Substitutions in a nanobody against ribonuclease P protein component 1

The target is ribonuclease P protein component 1, from Archaea.

Target sequence: MTADILRHELIGLEIEVVTSPNSSLVGIKGKIIDETRNTLRIQGRGKVLTIMKNAIVFRASIGGRIVEIDGSSIMGRPEDRIKK

Starting nanobody, with residues numbered sequentially along the chain: DVQLVESGGGLVQAGGSLRLSCAASGFTVGDNDMYWGRQAPGKGREWVSGIAGGPRITAYASSVKGRFTISRDNAKNTLYLQMNNLKPEDTALYYCVKARVNGFLDPGPGSPNDYWGQGTQVTVSS

Predicted complex (target, then binder):
């Protein structure tokens, strides 16, 4: 179950954007430093980007595994995702 | 009752492809964490790939990244593993697994207390 990851571990994850309808987002790397209802704030090299969750599929290494997360599937507050 | 029936294994040459299927009953595939494990001859079990119930989150062991793809078809209540660019070291008995309580990203080869199928043999010749 990755629900605990969504609740407890998104902030701090090093990620790479793999897919986006906005091609300028593909390949962006950084650390998630904040999460809102519909956005992620990503700290890259000297810049902070605010990206809509539903605009990206992103990759992270978690527990020695390569995880791909469809940002559209994590819309909403963490507590709302976990309750169901 | 939970039942998992794997199919699609076989003998294939290195570089080839296979698609494994896991027909599930007793639960809804789309609502449950599920994963594929494998066990090579003389070795312990190895976690291969998982998919979260609900949101579209997939995960892969580094040894299969870029070659294997996990997916599901909720209408058929079936889990799949597409295996491309197969290597002799992929030879193993492959198990479909439904997680009981713990997340599929927990360390190790998967919990023996999860629900395991009987397995389907994949043999990759050089």
């Amino acid at each position: 179950m990755t629900a605990d990851i969504l609740r407890h571990e998104l902030i701090g994850l090093e990620i790479e954007v793999v897919t986006s309808p906005n091609s300028s987002l593909v390949g962006i790397k950084g650390k998630i430093i904040d999460e809102t209802r519909n956005t992620l704030r990503i700290q890259g090299r000297g810049k902070v980007l605010t990206i809509m969750k539903n605009a990206i599929v992103f990759r992270a290494s978690i527990g020695g595994r390569i995880v791909e997360i469809d940002g559209s599937s994590i819309m909403g507050r963490p507590e709302d995702r976990i309750k169901k | 009752d939970v039942q998992l029936v794997e199919s699609g294994g076989g003998l294939v040459q290195a570089g080839g492809s296979l698609r494994l299927s896991c027909a599930a009953s007793g639960f809804t595939v789309g609502d449950n964490d599920m994963y594929w494990g494998r066990q090579a001859p003389g070795k312990g079990r190895e976690w291969v790939s998982g998919i979260a119930g609900g949101p579209r989150i997939t995960a892969y062991a580094s040894s299969v990244k870029g070659r294997f793809t996990i997916s599901r078809d909720n209408a058929k209540n079936t889990l799949y593993l597409q295996m491309n660019n197969l290597k002799p070291e992929d030879t193993a008995l492959y198990y479909c697994v439904k997680a009981r309580v713990n997340g599929f990203l927990d360390p190790g080869p998967g919990s023996p207390n999860d629900y395991w199928g009987q397995g389907t043999q994949v043999t990759v010749s050089s």

All structures and binding outcomes described here are computed predictions, not measurements.

1. The starting nanobody is the first template. The mutant changes D to Y at position 33 in CDR1, P to T at 55 in CDR2, and F to Q at 104 in CDR3. D33 has no steady target contact, P55 rests against target S73, and F104 packs on target T2 while its backbone hydrogen-bonds to target R65. The substitutions are predicted to make the nanobody bind far worse. No reliable pose emerges, and the three effects cannot be separated.

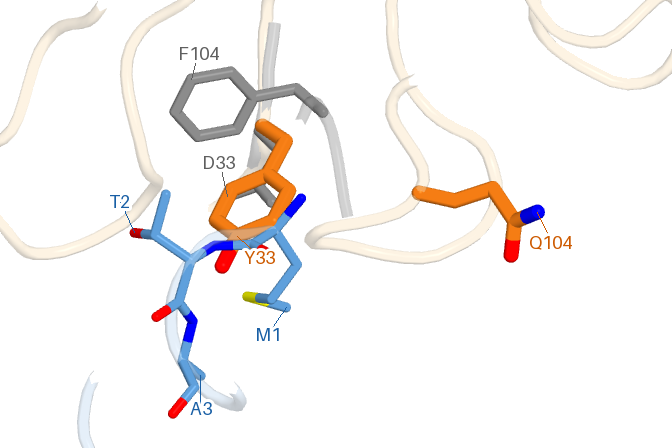
F to Q at 104 and D to Y at 33, overlaid on the template's pose near target M1, T2 and A3, with old side chains gray, new ones orange and target residues blue. Only one of the repeated predictions is pictured each time, with dashes for its possible hydrogen bonds; some don't hold up in repeat predictions, and the text doesn't count them.

2. The mutant changes only F to I at position 104, replacing the ring that lies against target T2. For predicted binding, this is very harmful. The complex cannot be modelled with confidence. Isoleucine is still hydrophobic, but it is smaller and branches close to the backbone, so either size or shape may matter.

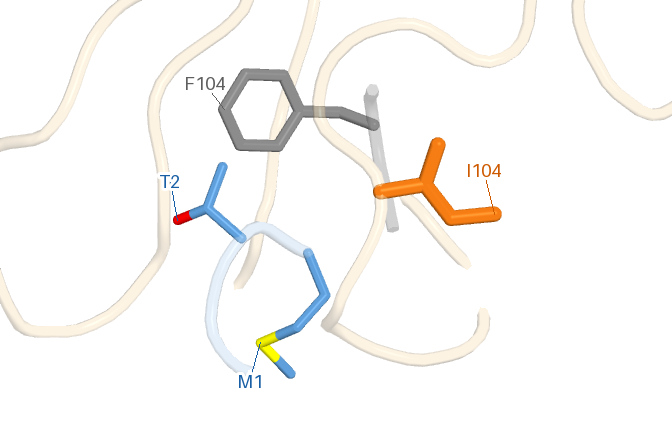
F to I at 104, overlaid on the template's pose near target M1 and T2.

3. The substitutions are P to S at position 55 and G to E at 103 in CDR3. P55 packs on target S73, and G103 only grazes target M1. Predicted binding strength is far lower than for the template, with no dependable pose. Proline restricts a backbone and glycine permits unusual turns, so either replacement could disturb its loop.

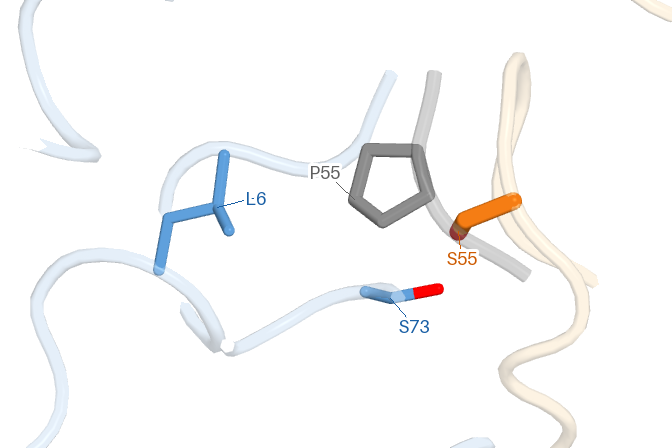
P to S at 55, with target L6 and S73.

4. The mutant changes F to L at position 104, the residue touching target T2 and R65. The nanobody is predicted to bind far worse, and its placement becomes uncertain. Leucine lacks the early branch of isoleucine yet fares similarly. This suggests that the template depends on the broad, flat ring and that hydrophobicity alone is insufficient.

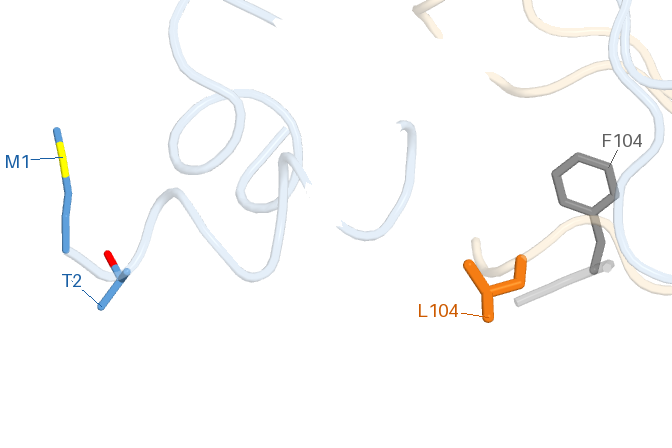
F to L at 104, with target M1 and T2.

5. The substitution is A to L at position 52, a CDR2 residue with no steady target contact. For modelled binding, it is harmful. No trustworthy pose is available to explain why, although a larger side chain could crowd neighbouring interface residues.

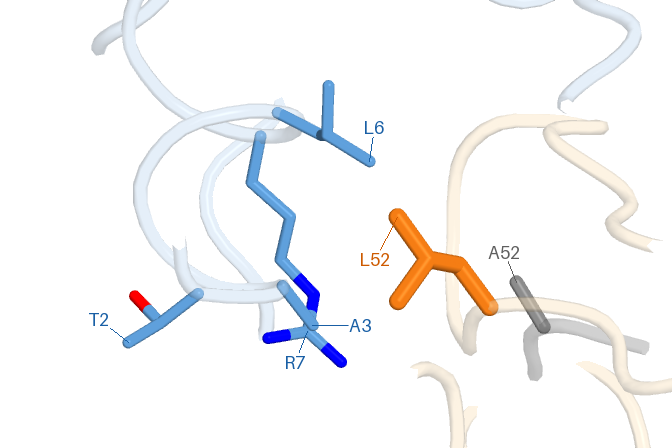
A to L at 52, with target T2, A3, L6 and R7.

6. The mutant changes P to R at position 55, T to S at 58 in CDR2, and V to R at 101 in CDR3. P55 touches target S73, T58 shares a backbone hydrogen bond with target E68, and V101 makes no lasting contact. Predicted binding strength is higher than for the template, and this mutant becomes the new template.

R55 packs on target L6 and hydrogen-bonds to the backbone of target S73 and R81. S58 keeps the bond to E68, and R101 has no steady partner. Binder I57, F104 and L105 lose contacts with target L6, R65 and T2, respectively. The long reach of R55 is a plausible source of the gain, though its contribution is not isolated.

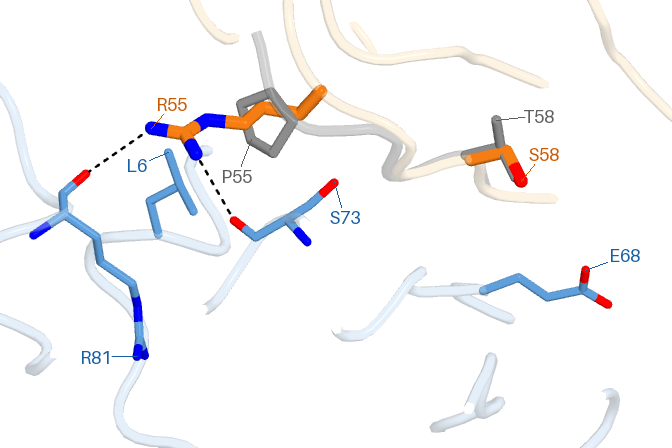
P to R at 55 and T to S at 58, with target L6, E68, S73 and R81.

7. The substitutions are R to M at position 55 and R to L at 56. R55 touches target L6, S73 and R81. R56, also in CDR2, packs on target D70, forms a salt bridge and a backbone hydrogen bond with it, and hydrogen-bonds to target S72 and S73. The pair is predicted to make the nanobody bind worse.

M55 packs on target R7, and L56 retains the backbone bonds and packs on target D70 and S73. Neither can reproduce the polar bonds of an arginine side chain. That loss probably outweighs the gains, which include a salt bridge from binder D33 to target R7.

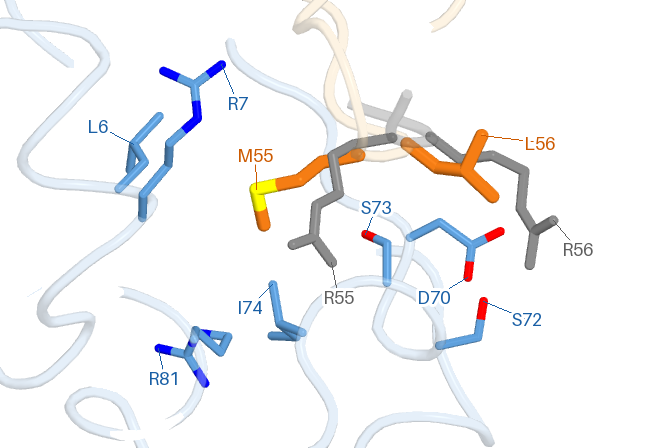
R to M at 55 and R to L at 56, with target L6, R7, D70, S72, S73 and R81.

8. The mutant changes L to Y at position 105 in CDR3, where the leucine backbone hydrogen-bonds to target R65. The predicted effect on binding is harmful. Y105 packs on target I5 and R65, and binder A52 and F104 gain packing on target T2 and I5, respectively, but the backbone bond disappears. The larger ring may shift the loop, so that extra contact comes with a poorer fit.

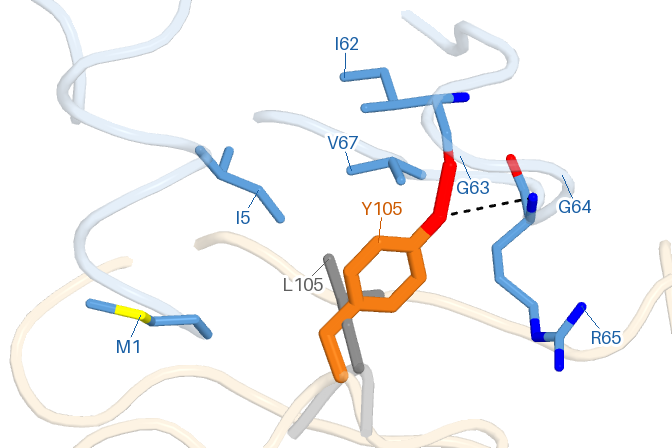
L to Y at 105, with target I5, I62, R65 and V67.

9. The substitutions are R to K at position 56, S to D at 58, and R to I at 101. R56 holds target D70, S72 and S73, S58 pairs with the backbone of target E68, and R101 has no stable contact. Computed binding strength falls far below the template's, and no convincing pose remains. Lysine keeps the charge but offers fewer hydrogen bonds than arginine, while D58 would put an acid near target E68. Either could contribute, as could the change at 101.

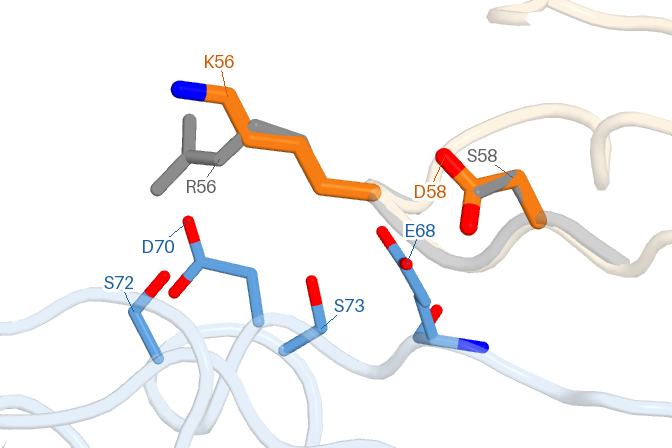
R to K at 56 and S to D at 58, overlaid on the template's pose near target E68, D70, S72 and S73.

10. The mutant changes R to G at position 56, L to N at 105, and D to Y at 106. R56 supplies the salt bridge to target D70, L105 bonds through its backbone to target R65, and D106 merely brushes R65. The mutant is predicted to bind far worse and has no reliable pose. Glycine cannot form the salt bridge, but the two CDR3 substitutions may share responsibility.

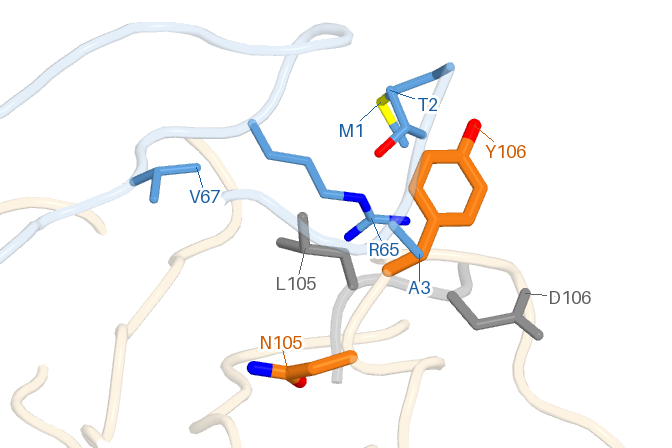
L to N at 105 and D to Y at 106, overlaid on the template's pose near target M1, T2, A3, R65 and V67.

11. The substitution is S to L at position 58, whose backbone pairs with target E68. For predicted binding, it is essentially inconsequential, and the template stays. L58 keeps the hydrogen bond and packs on E68, while binder Y60 loses its packing there. One contact apparently replaces another, and the backbone bond tolerates quite different side chains.

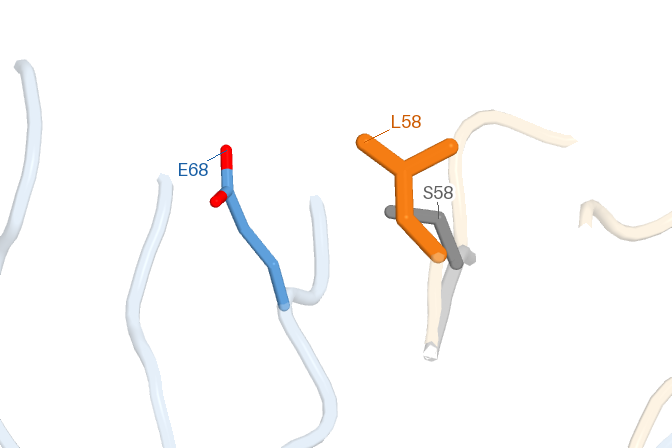
S to L at 58, with target E68.

12. The mutant changes S to K at position 58 and P to N at 107 in CDR3. S58 bonds to the backbone of target E68, and P107 has no steady contact. Predicted binding strength rises above the template's, so both substitutions are carried forward. K58 preserves the backbone pairing, and N107 adds a backbone hydrogen bond to target R65. Lysine may also suit the acidic E68, although no salt bridge appears. Neither substitution can be credited alone.

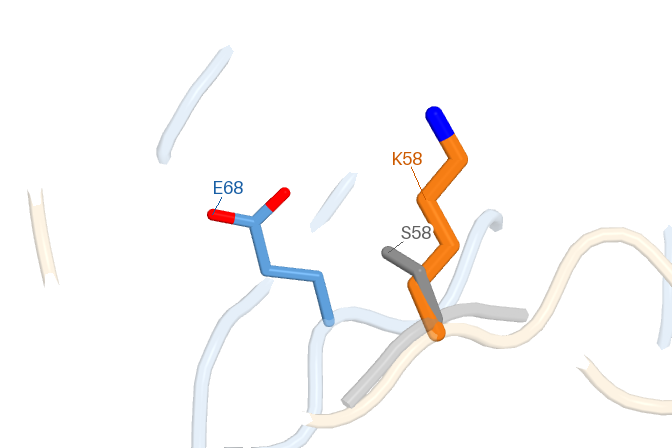
S to K at 58, with target E68.

13. The substitutions are D to I at position 33, R to A at 55, and R to G at 56. D33 has no persistent contact, R55 bonds to the backbone of target S73 and R81, and R56 engages target D70 and S73. Together they are predicted to make the nanobody bind far worse, leaving its pose unresolved. Removing both long, charged side chains from CDR2 is a likely cause, though an effect of I33 cannot be excluded.

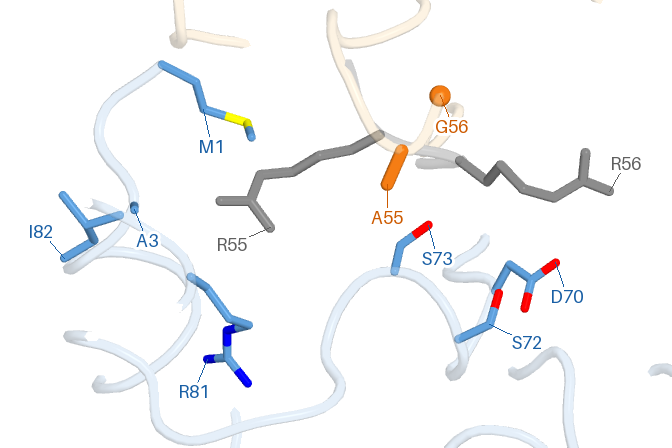
R to A at 55 and R to G at 56, overlaid on the template's pose near target D70, S72, S73 and R81.

14. The mutant changes R to E at position 56, G to T at 103, and F to V at 104. R56 forms the salt bridge with target D70, G103 has no regular partner, and F104 now only skims target R65. For modelled binding, the combination is very harmful.

Of the contacts at 56, only the backbone bond to D70 survives. T103 and V104 both bond through their backbones to target R65, and V104 packs on target M1. Placing an acid beside D70 probably costs more than these contacts return, and losing the ring at 104 may add to the penalty.

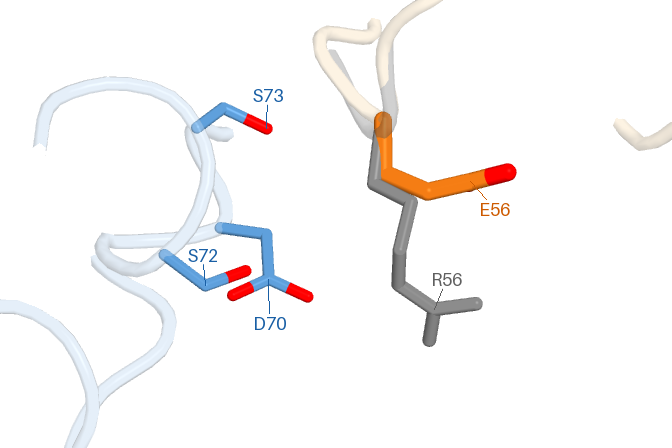
R to E at 56, with target D70, S72 and S73.

15. The substitution is R to Y at position 55, where arginine hydrogen-bonds to the backbone of target S73 and R81. Predicted binding strength is far higher than for the template, and the mutant takes its place. Y55 packs on target L6 and S73 and hydrogen-bonds to the backbone of target K83. Binder I57 also gains packing on target I5, and binder K65 on target R59. Tyrosine probably suits this site because its ring covers a nonpolar surface while its hydroxyl still reaches a backbone partner.

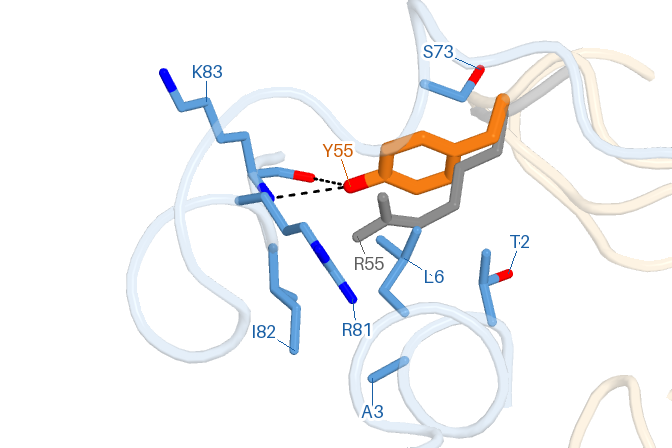
R to Y at 55, with target L6, S73, R81 and K83.

16. The mutant changes A to L at position 59, a CDR2 residue that packs on target V67. The nanobody is predicted to bind far worse. L59 still touches V67, but binder Y55 loses target S73, and binder I57 loses target I5 and S73 while gaining L6. New CDR3 contacts with target M1 and R65 do not compensate. The extra bulk may push CDR2 out of its close fit.

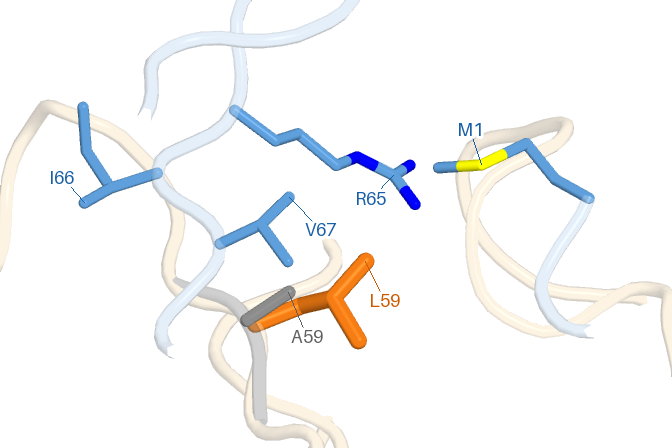
A to L at 59, with target M1, R65, I66 and V67.

17. The substitution is I to L at position 57 in CDR2, where isoleucine packs among target I5, I69 and S73. For predicted binding, this is very harmful. L57 keeps I69 but trades I5 and S73 for target L6, and binder Y55 loses its bond to target K83. The two side chains are isomers, so the position of the branch probably determines how well this part of the loop seats.

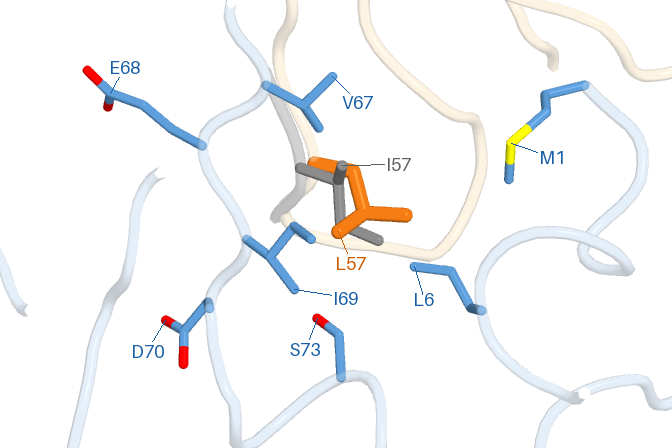
I to L at 57, with target L6, I69 and S73.

18. The mutant changes G to A at position 53, a CDR2 residue with no steady target contact. Computed binding strength is far lower than for the template. A53 makes no steady contact either, but the bond from binder Y55 to target K83 disappears. Direct contacts do not explain the result, and the loop may need a backbone shape that glycine adopts more easily.

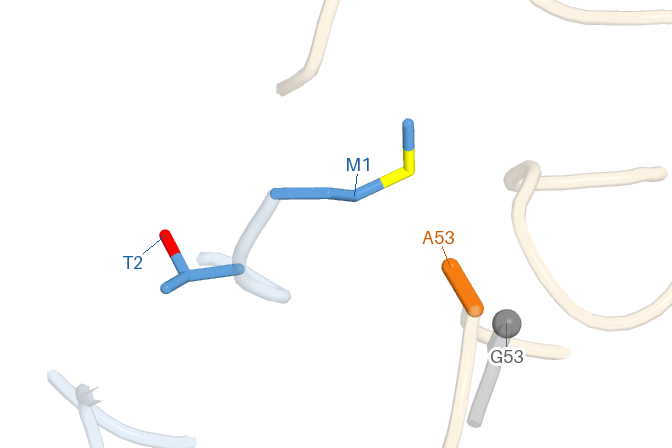
G to A at 53, with target M1 and T2.

The best design overall is mutant 15, which has a confidently modelled interface and is predicted to bind far better than the starting nanobody. It carries P to Y at position 55, T to K at 58, V to R at 101, and P to N at 107.

Final sequence: DVQLVESGGGLVQAGGSLRLSCAASGFTVGDNDMYWGRQAPGKGREWVSGIAGGYRIKAYASSVKGRFTISRDNAKNTLYLQMNNLKPEDTALYYCVKARRNGFLDNGPGSPNDYWGQGTQVTVSS

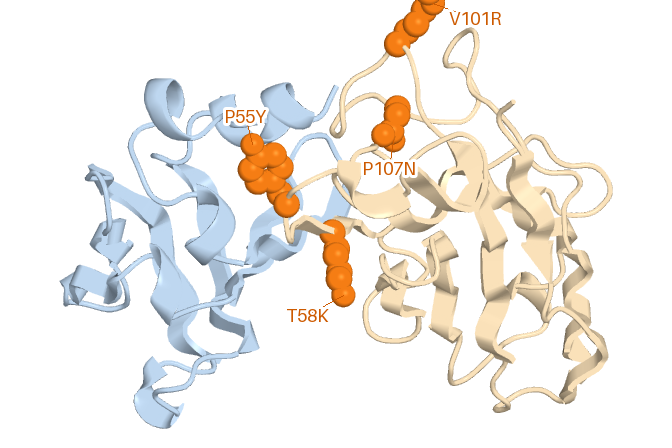
The final complex, with the target pale blue, the binder pale orange, and side chains that differ from the start as orange spheres.

The predictions favor a binder that lies along the target's strand, with binder positions 56, 58 and 60 pairing backbone to backbone with target D70, E68 and I66. At binder position 56 they favor arginine, which adds a salt bridge to D70. Every mutant lacking it fares worse, although each also has other substitutions. Position 58 is more tolerant, accepting serine, leucine or lysine. The best fit beside these bonds comes from tyrosine at 55, combining ring packing with a hydrogen bond, isoleucine at 57 against target I5 and I69, and a small alanine at 59 against target V67.

In CDR3, the predictions favor phenylalanine at 104 and leucine at 105. In the final model, both pack on target I5 and bond through their backbones to target D4, and L105 also touches target H8 and I62. Target R65 is held by hydrogen bonds from binder F104 and N107 and by packing from framework W47.

The changes to avoid, on these predictions, are added bulk at binder positions 52, 53, 59 and 105, leucine at 57, an aliphatic replacement for the ring at 104, and probably an acid facing target D70.